Reshaping a nanobody against a ketosteroid isomerase-like protein

The starting design is a nanobody that rests all three CDR loops on a ketosteroid isomerase-like protein from Lewinellaceae. Every structure and outcome here is a computational prediction, not an assay result.

Target: MIRPFVFLFTSLVTMPGVAQQFTGDQADIEAIRRAATAFSEAYVNADYERMANAYTENGHILPGGSPIVTGREAIVKRWRLPEGVKILEHATESVELKVLDDYAYDLGYYRGRTRRPDGSEAEWGGKYVIVWRKLDGEWLMHVDMWNSGE

Starting design: QVQLQESGGGLVQAGGSLRLSCTASGRLEGIDAMGWFRQAPGKDREFVAAISWYVDYTDNAGSVKGRFTISRDNAKNTVYLQMNSLKPEDTAVYYCAARRDFDSRPDSEVLYWGQGTQVTVSS

Co-folded model of the target and the binder:
Amino acid sequence: MIRPFVFLFTSLVTMPGVAQQFTGDQADIEAIRRAATAFSEAYVNADYERMANAYTENGHILPGGSPIVTGREAIVKRWRLPEGVKILEHATESVELKVLDDYAYDLGYYRGRTRRPDGSEAEWGGKYVIVWRKLDGEWLMHVDMWNSGE
Amino acid sequence: QVQLQESGGGLVQAGGSLRLSCTASGRLEGIDAMGWFRQAPGKDREFVAAISWYVDYTDNAGSVKGRFTISRDNAKNTVYLQMNSLKPEDTAVYYCAARRDFDSRPDSEVLYWGQGTQVTVSS
């Protein structure tokens, strides 16, 4: 039974019946997956500085039924948790990740769990597409779009 | 911390109308949508309608489409549910919900619930 599972979190065995397709430079693929894991950890820890720095300076998020949000300050404002709310778990699992020089596209599934102010919990999840950019040796999210669904 | 207060429930005859209101006290940070769920005795709580807090997008469950209209007044932190052509099967406790995202109909995106208001539709 593995107790010190190293949280490099190599979720290569993720969804039954869904083949993962990773294409491009292996070091870049690994860096993108580490950046995705780091974002999930920041969200669970409500570390808004790390969440903001996960995006390009003028990056975009595209929440459903809301305007496009652009820039780190506005993105963090959108991710800030309301009083009494905590993210207990968050993870992303790439289905297709293709690196093309200093750009990559990444589509897959996300899941999470929230504790509400009344102490109840809810699990949620959906699908995402992220355009990553490599800037000054770092992979950052430039466009982040998702929708909920099972 | 946000608190939601519903009003406007009551007893009405089939074919009648009611208007529910829900006023939020406190800051709506992290809330992109408001909505309504309902729960009939012995049944699961179900989605009724949602409205985006920032754009004029609404979503209605199929069972109420064309009969119920959700609207908002951001200056008053209030969401409304106009319920027309009411049927006995609309009888339920109606709950106001403050939601993180607009697009999700399950209650997994609900962060705050109201206490509920009873709507009873007699035949």
């Amino acid at each position: 039974m593995i107790r010190p599972f190293v949280f490099l979190f190599t979720s290569l065995v993720t969804m039954p019946g869904v083949a993962q397709q990773f294409t491009g430079d292996q070091a870049d693929i690994e860096a993108i997956r580490r950046a995705a894991t780091a974002f999930s950890e920041a969200y669970v820890n409500a570390d808004y500085e790390r969440m903001a720095n996960a995006y390009t300076e003028n990056g975009h998020i595209l929440p459903g039924g809301s305007p496009i949000v652009t820039g780190r300050e506005a993105i963090v404002k959108r991710w800030r948790l309301p009083e009494g709310v905590k993210i207990l778990e968050h993870a992303t699992e790439s289905v297709e990740l293709k690196v093309l020089d200093d750009y990559a596209y990444d589509l897959g599934y996300y899941r999470g769990r929230t504790r509400r102010p009344d102490g109840s919990e809810a699990e949620w999840g959906g699908k995402y597409v992220i355009v990553w950019r490599k800037l000054d040796g770092e992979w950052l999210m430039h466009v982040d779009m998702w929708n909920s669904g099972e | 911390q946000v608190q939601l207060q519903e009003s406007g429930g009551g007893l009405v005859q089939a074919g009648g109308s009611l208007r529910l209101s829900c006023t939020a006290s406190g800051r709506l940070e992290g809330i992109d949508a408001m909505g309504w769920f309902r729960q009939a005795p012995g049944k699961d709580r179900e989605f009724v309608a949602a409205i985006s807090w920032y754009v004029d997008y609404t979503d209605n469950a199929g069972s109420v489409k064309g009969r119920f209209t959700i609207s908002r007044d951001n200056a008053k932190n209030t969401v409304y549910l106009q319920m027309n052509s009411l049927k006995p099967e609309d009888t339920a406790v109606y709950y106001c919900a403050a939601r993180r995202d607009f697009d999700s109909r399950p209650d997994s995106e609900v962060l705050y619930w109201g206490q509920g208001t009873q709507v009873t539709v007699s035949s």

Numbering is sequential along each chain, not by an antibody scheme. In CDR1, D32 pairs with the target's helix residue R78. CDR2 lies over the target loop holding G65 and P67, while CDR3 spreads across target G65, R78, P82, R116 and W124. Each design is compared with the baseline, the best so far, and substitutions are always in the binder.

The first design is S52D, replacing a CDR2 serine that hydrogen-bonds to the backbone of target G65. The result is a large predicted loss. No reliable pose emerges, perhaps because a carboxylate fits poorly against the backbone and cannot donate a hydrogen bond.

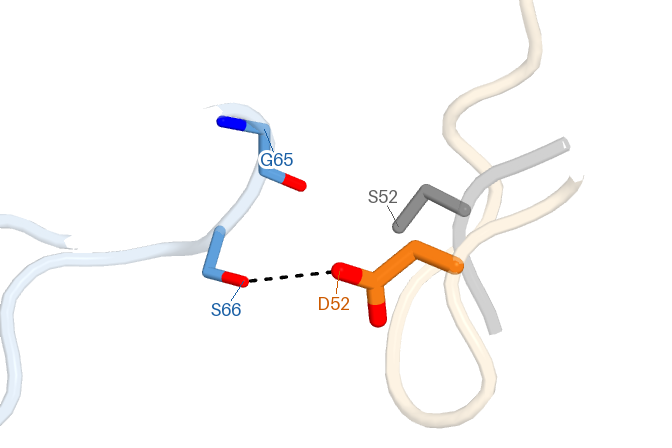
S52D beside target G65 and S66, with the old side chain gray, the new one orange and target residues blue. The close-ups each come from a single predicted structure, whose polar contacts are dashed; the description keeps to bonds found in a majority of the models.

G30S+E109H changes a CDR1 glycine that grazes target R80 and P82 and a CDR3 glutamate that grazes target W124. It outperforms in silico and becomes the baseline. S30 hydrogen-bonds to the R80 backbone and packs on P82, while H109 lies against W124. Either could explain the gain, which comes despite looser packing at binder D32 and V55.

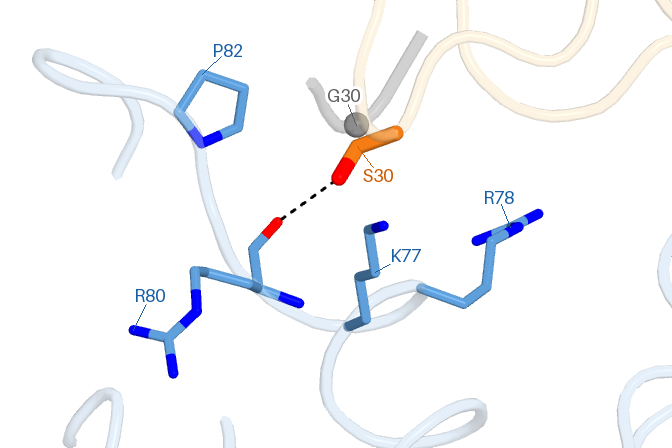
G30S near target R78, R80 and P82.

S30G+R100G removes that serine along with a CDR3 arginine that hydrogen-bonds to target Y43 but sits near the like-charged R78. The calculation strongly disfavors it, and the pose is uncertain. Since the starting design tolerates G30, suspicion falls on R100G, which may also loosen CDR3.

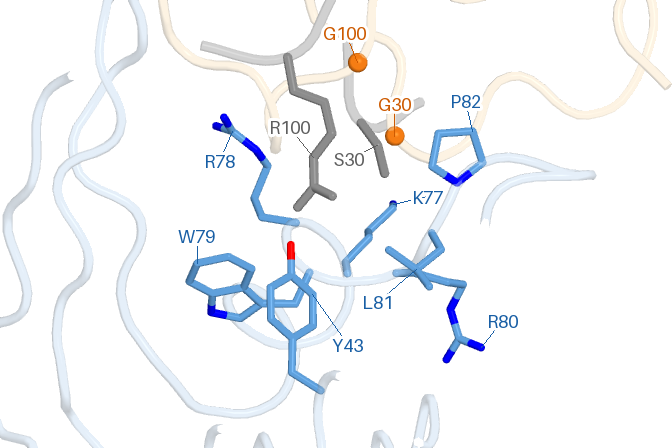
S30G+R100G near target Y43, R78, R80 and P82.

In CDR3, S104L+R105I replaces a serine that brushes target S148 and an arginine with no lasting contact. This design is inferior by the score. I105 packs on S148 while L104 finds no steady partner, so the added hydrophobic surface may be largely left exposed.

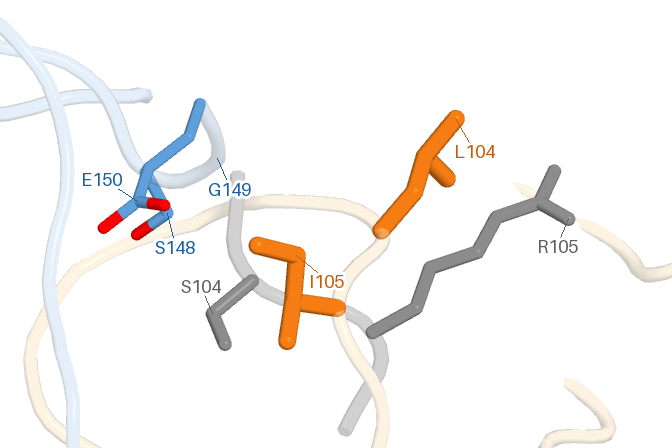
S104L+R105I near target S148, G149 and E150.

S52L+D101H alters the serine on target G65 and a CDR3 aspartate now hydrogen-bonded to target S148. It underperforms badly in silico, with no dependable pose. Leucine may crowd the G65 backbone, though the histidine could share the blame.

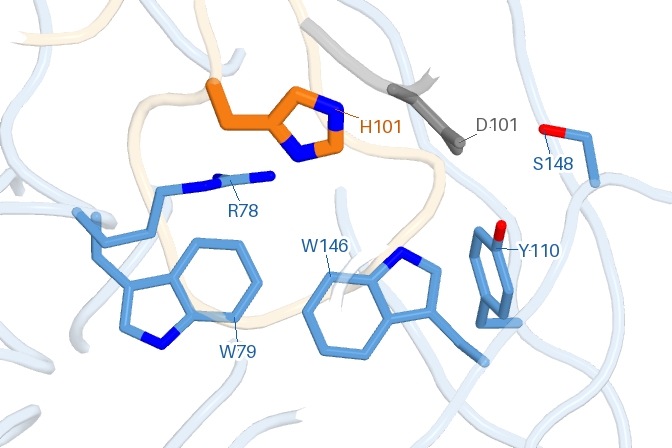
D101H, overlaid on the baseline pose, near target R78, W146 and S148.

S52D+S108R changes the same CDR2 serine and a CDR3 serine resting on target W124. The predicted loss is large, and the binder has no clear placement. S52D does similar damage alone, so little can be learned about arginine at 108.

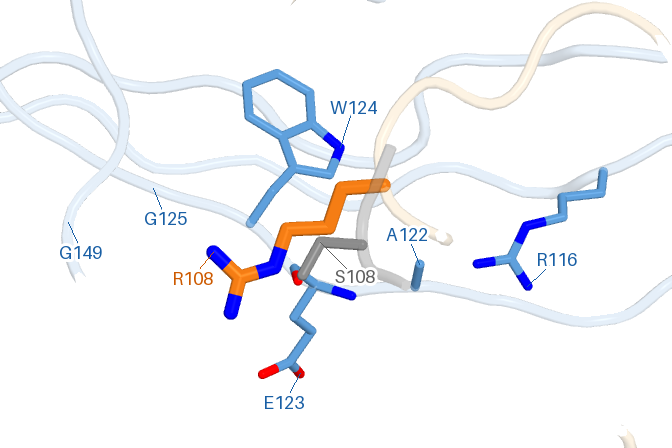
S108R near target R116, E123 and W124.

D32Y replaces the aspartate that hydrogen-bonds to target S66 and forms a salt bridge with R78. The calculation favors it, making it the baseline. Y32 packs on R78, and binder V55 regains target P67, while Y54 leaves target S66. An aromatic ring against arginine plausibly offers more than an exposed ion pair competing with water.

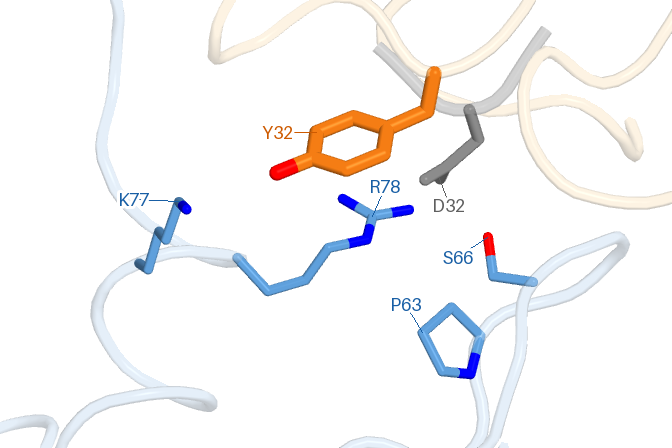
D32Y near target S66, K77 and R78.

In CDR3, F102V+P106I changes a phenylalanine lying on target G65 and a proline with no stable contact. It is far inferior by the score. V102 still meets G65, I106 just reaches target E150, and binder D103 picks up target G64. Losing the broad ring or the proline's stiffness could be responsible.

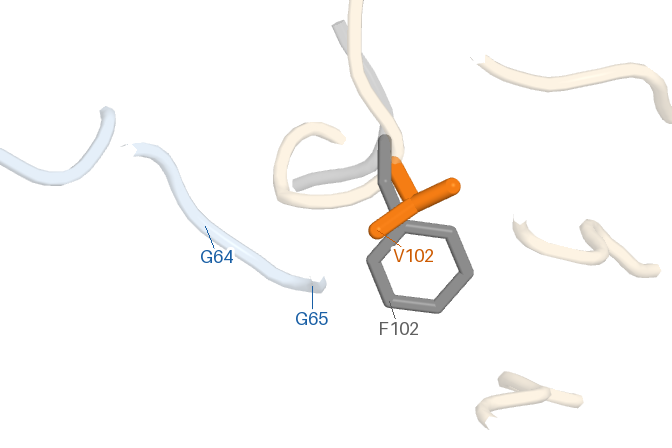
F102V beside target G64 and G65.

S108A+H109L replaces a serine now hydrogen-bonded to the target's E123 backbone and the histidine on W124. A large predicted loss follows. Both new residues pack on W124, but the hydrogen bond disappears, as does the salt bridge from binder D107 to target R116. Nonpolar packing apparently cannot replace these polar links.

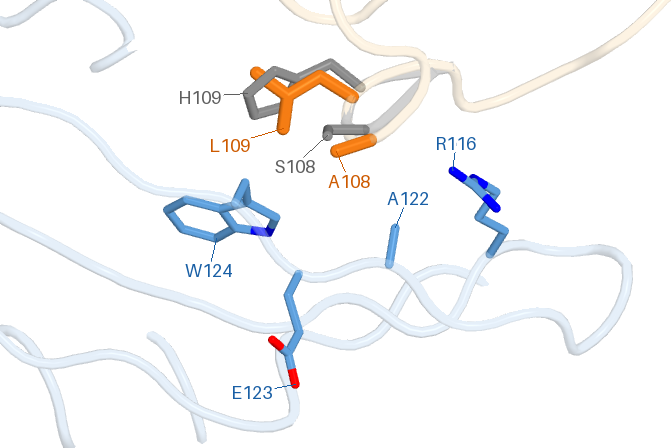
S108A+H109L near target R116, E123 and W124.

S52G strips away the side chain that bonds to and packs on target G65. It is strongly disfavored by the calculation. Glycine hardly reaches G65, and binder D103 loses its hydrogen bond to target S148. With smaller and larger replacements both faring poorly, serine's compact hydroxyl seems to be what fits.

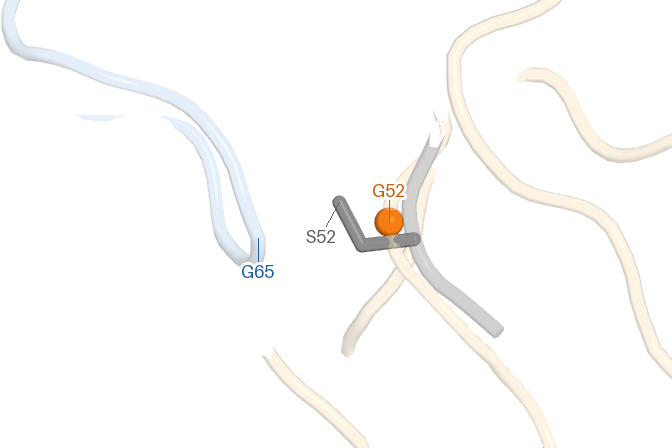
S52G beside target G65.

Y32E+D107E changes the tyrosine on target R78 and the CDR3 aspartate that holds target R116 through a backbone hydrogen bond and a salt bridge. It underperforms by a wide margin in silico. E32 bonds to S66 and pairs with R78, while E107 keeps the backbone bond but loses the salt bridge. The missing ring, the longer acid at 107, or both may be at fault.

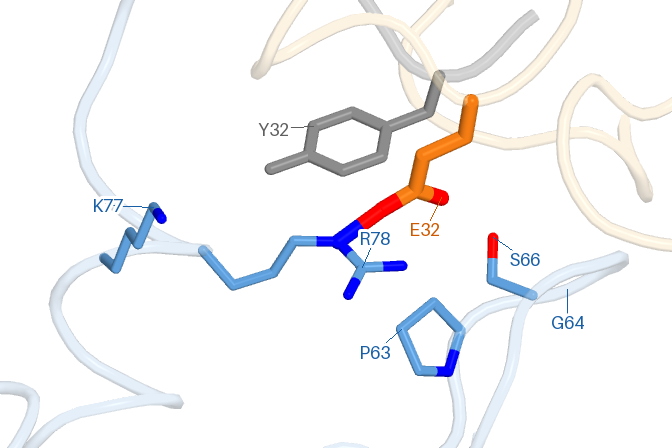
Y32E near target S66, K77 and R78.

Y54D+D101E replaces a CDR2 tyrosine now skimming target P67 and an aspartate now only loosely touching target G64, R78 and W146. It is superior by the score and becomes the baseline. D54 packs on P67, E101 both hydrogen-bonds to and packs on W146, and binder F102 extends onto G64. Glutamate's extra reach is a plausible cause, but neither substitution is tested alone.

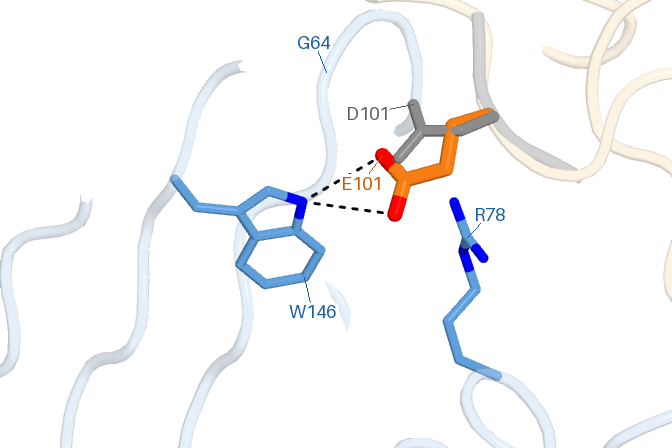
D101E near target G64, R78 and W146.

L111E changes the CDR3 leucine nestled against target P82 and V85. It brings a large predicted loss and no trustworthy pose. Placing a charge on this nonpolar patch is probably costly.

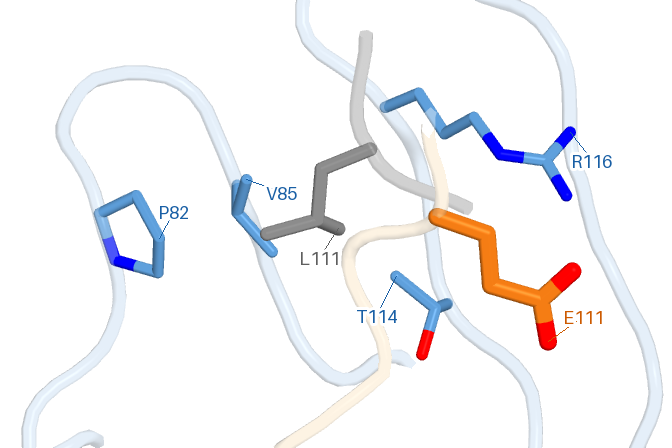
L111E near target P82, V85, T114 and R116.

F102L replaces the ring covering target G64 and G65. The calculation disfavors it. Leucine keeps only G65, and binder S52, V55 and Y57 all stop packing there. Glycines leave the backbone exposed, and a flat ring likely covers it better while supporting CDR2.

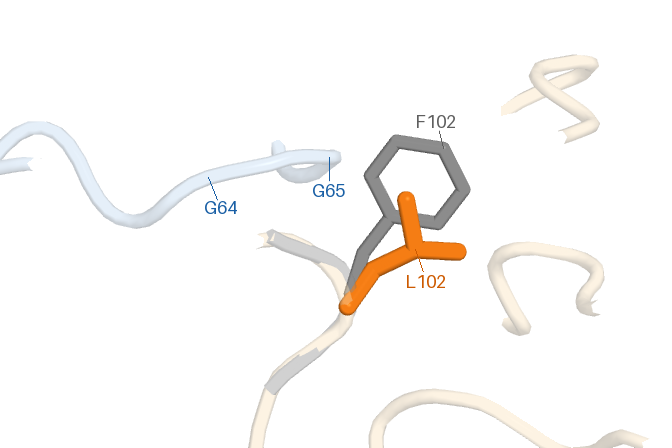
F102L beside target G64 and G65.

Y57F+F102L alters that ring together with a CDR2 tyrosine packed on target G65. The pair underperforms in silico. Both new side chains make only glancing contact, and binder S52 and V55 again loosen from G65. F102L could account for the loss by itself.

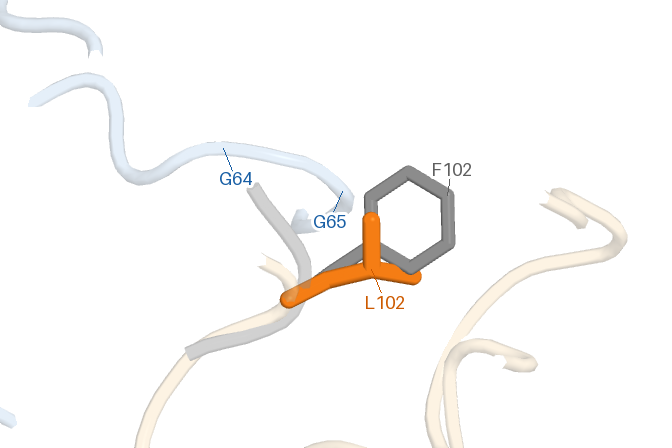
F102L, from Y57F+F102L, beside target G64 and G65.

F102L+S108A changes the ring on the target's glycines and the serine touching target E123 and W124. This too is inferior by the score. L102 scarcely meets the glycines, and A108 keeps W124 but loses the E123 bond. With F102L present, the alanine's own cost is unclear.

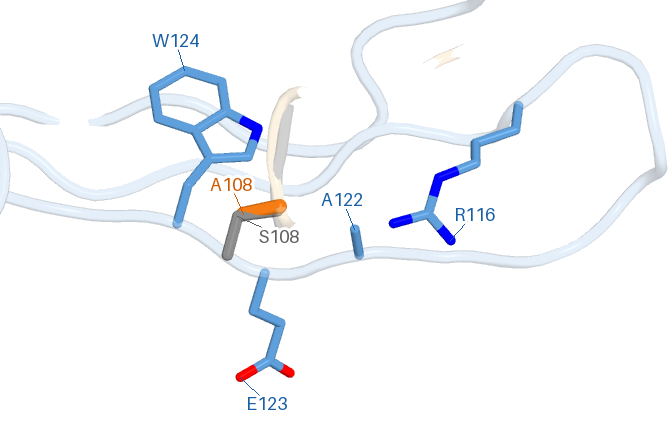
S108A, from F102L+S108A, near target R116, E123 and W124.

Y57F alone removes the hydroxyl from the tyrosine on target G65. The prediction is essentially unchanged, and the baseline keeps Y57. F57 still packs on G65, suggesting that the ring is what matters. Binder E101 trades packing on target W146 for a salt bridge with R78.

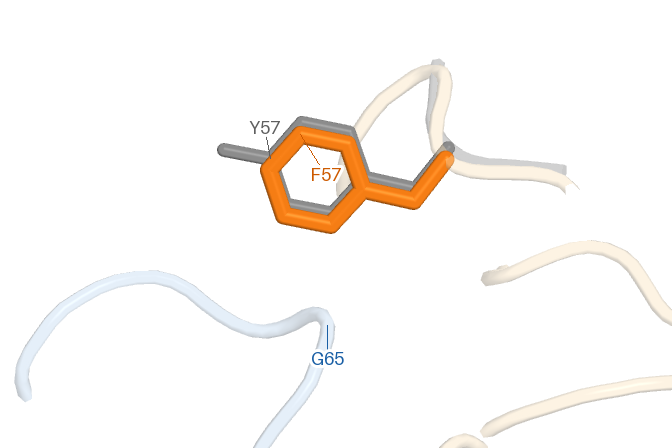
Y57F beside target G65.

D103L+S108A replaces a CDR3 aspartate, which packs on target G64 and bonds through its backbone to S148, and the serine on target E123 and W124. The outcome is a predicted loss. L103 keeps the backbone bond but leaves G64, and A108 again lacks the E123 bond. Every design with A108 loses ground, which suggests the hydroxyl helps, though it is never changed alone.

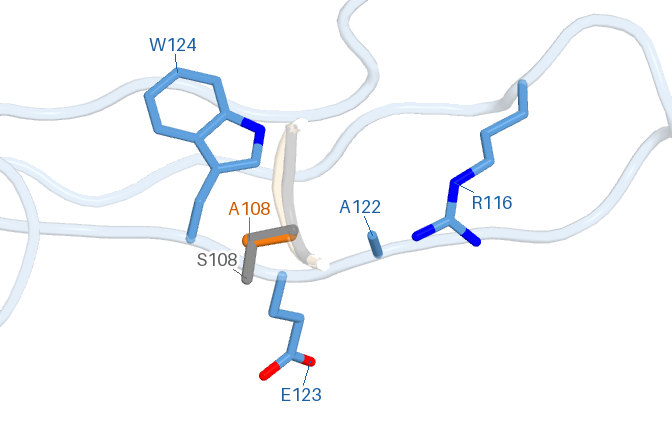
S108A, from D103L+S108A, near target R116, E123 and W124.

The best design overall carries G30S+D32Y+Y54D+D101E+E109H. It is far superior to the start by the score, with a confidently predicted interface.

Final design: QVQLQESGGGLVQAGGSLRLSCTASGRLESIYAMGWFRQAPGKDREFVAAISWDVDYTDNAGSVKGRFTISRDNAKNTVYLQMNSLKPEDTAVYYCAARREFDSRPDSHVLYWGQGTQVTVSS

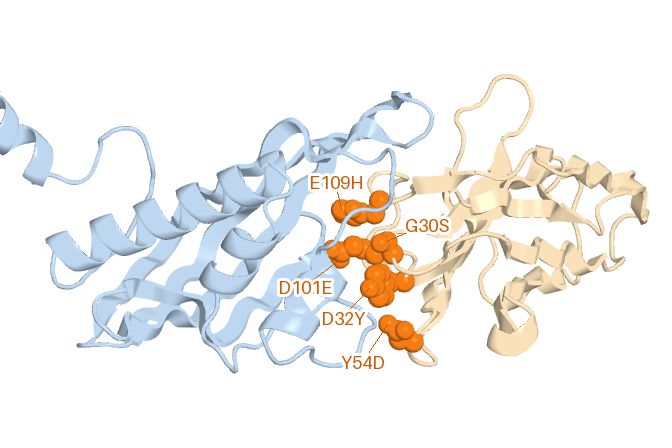
The final complex, with the target pale blue, the binder pale orange and side chains that differ from the start as orange spheres.

The predictions favor a binder that covers the target's G64 and G65 closely, using a small hydroxyl at 52 and flat rings at 102 and 57, where tyrosine and phenylalanine serve about equally. They also favor an aromatic residue at 32 against target R78 and a hydrophobic one at 111 against target P82 and V85.

Support is less direct where substitutions come in pairs. There the calculation leans toward binder S30 on the target's R80 backbone, D54 on P67, R100 on Y43, E101 on W146, D107 on R116, and S108 and H109 along the strand holding E123 and W124.

The predictions argue against replacing serine at 52, putting an acid at 111, exchanging the ring at 102 for an aliphatic side chain, and swapping the polar residues of CDR3 for hydrophobic ones.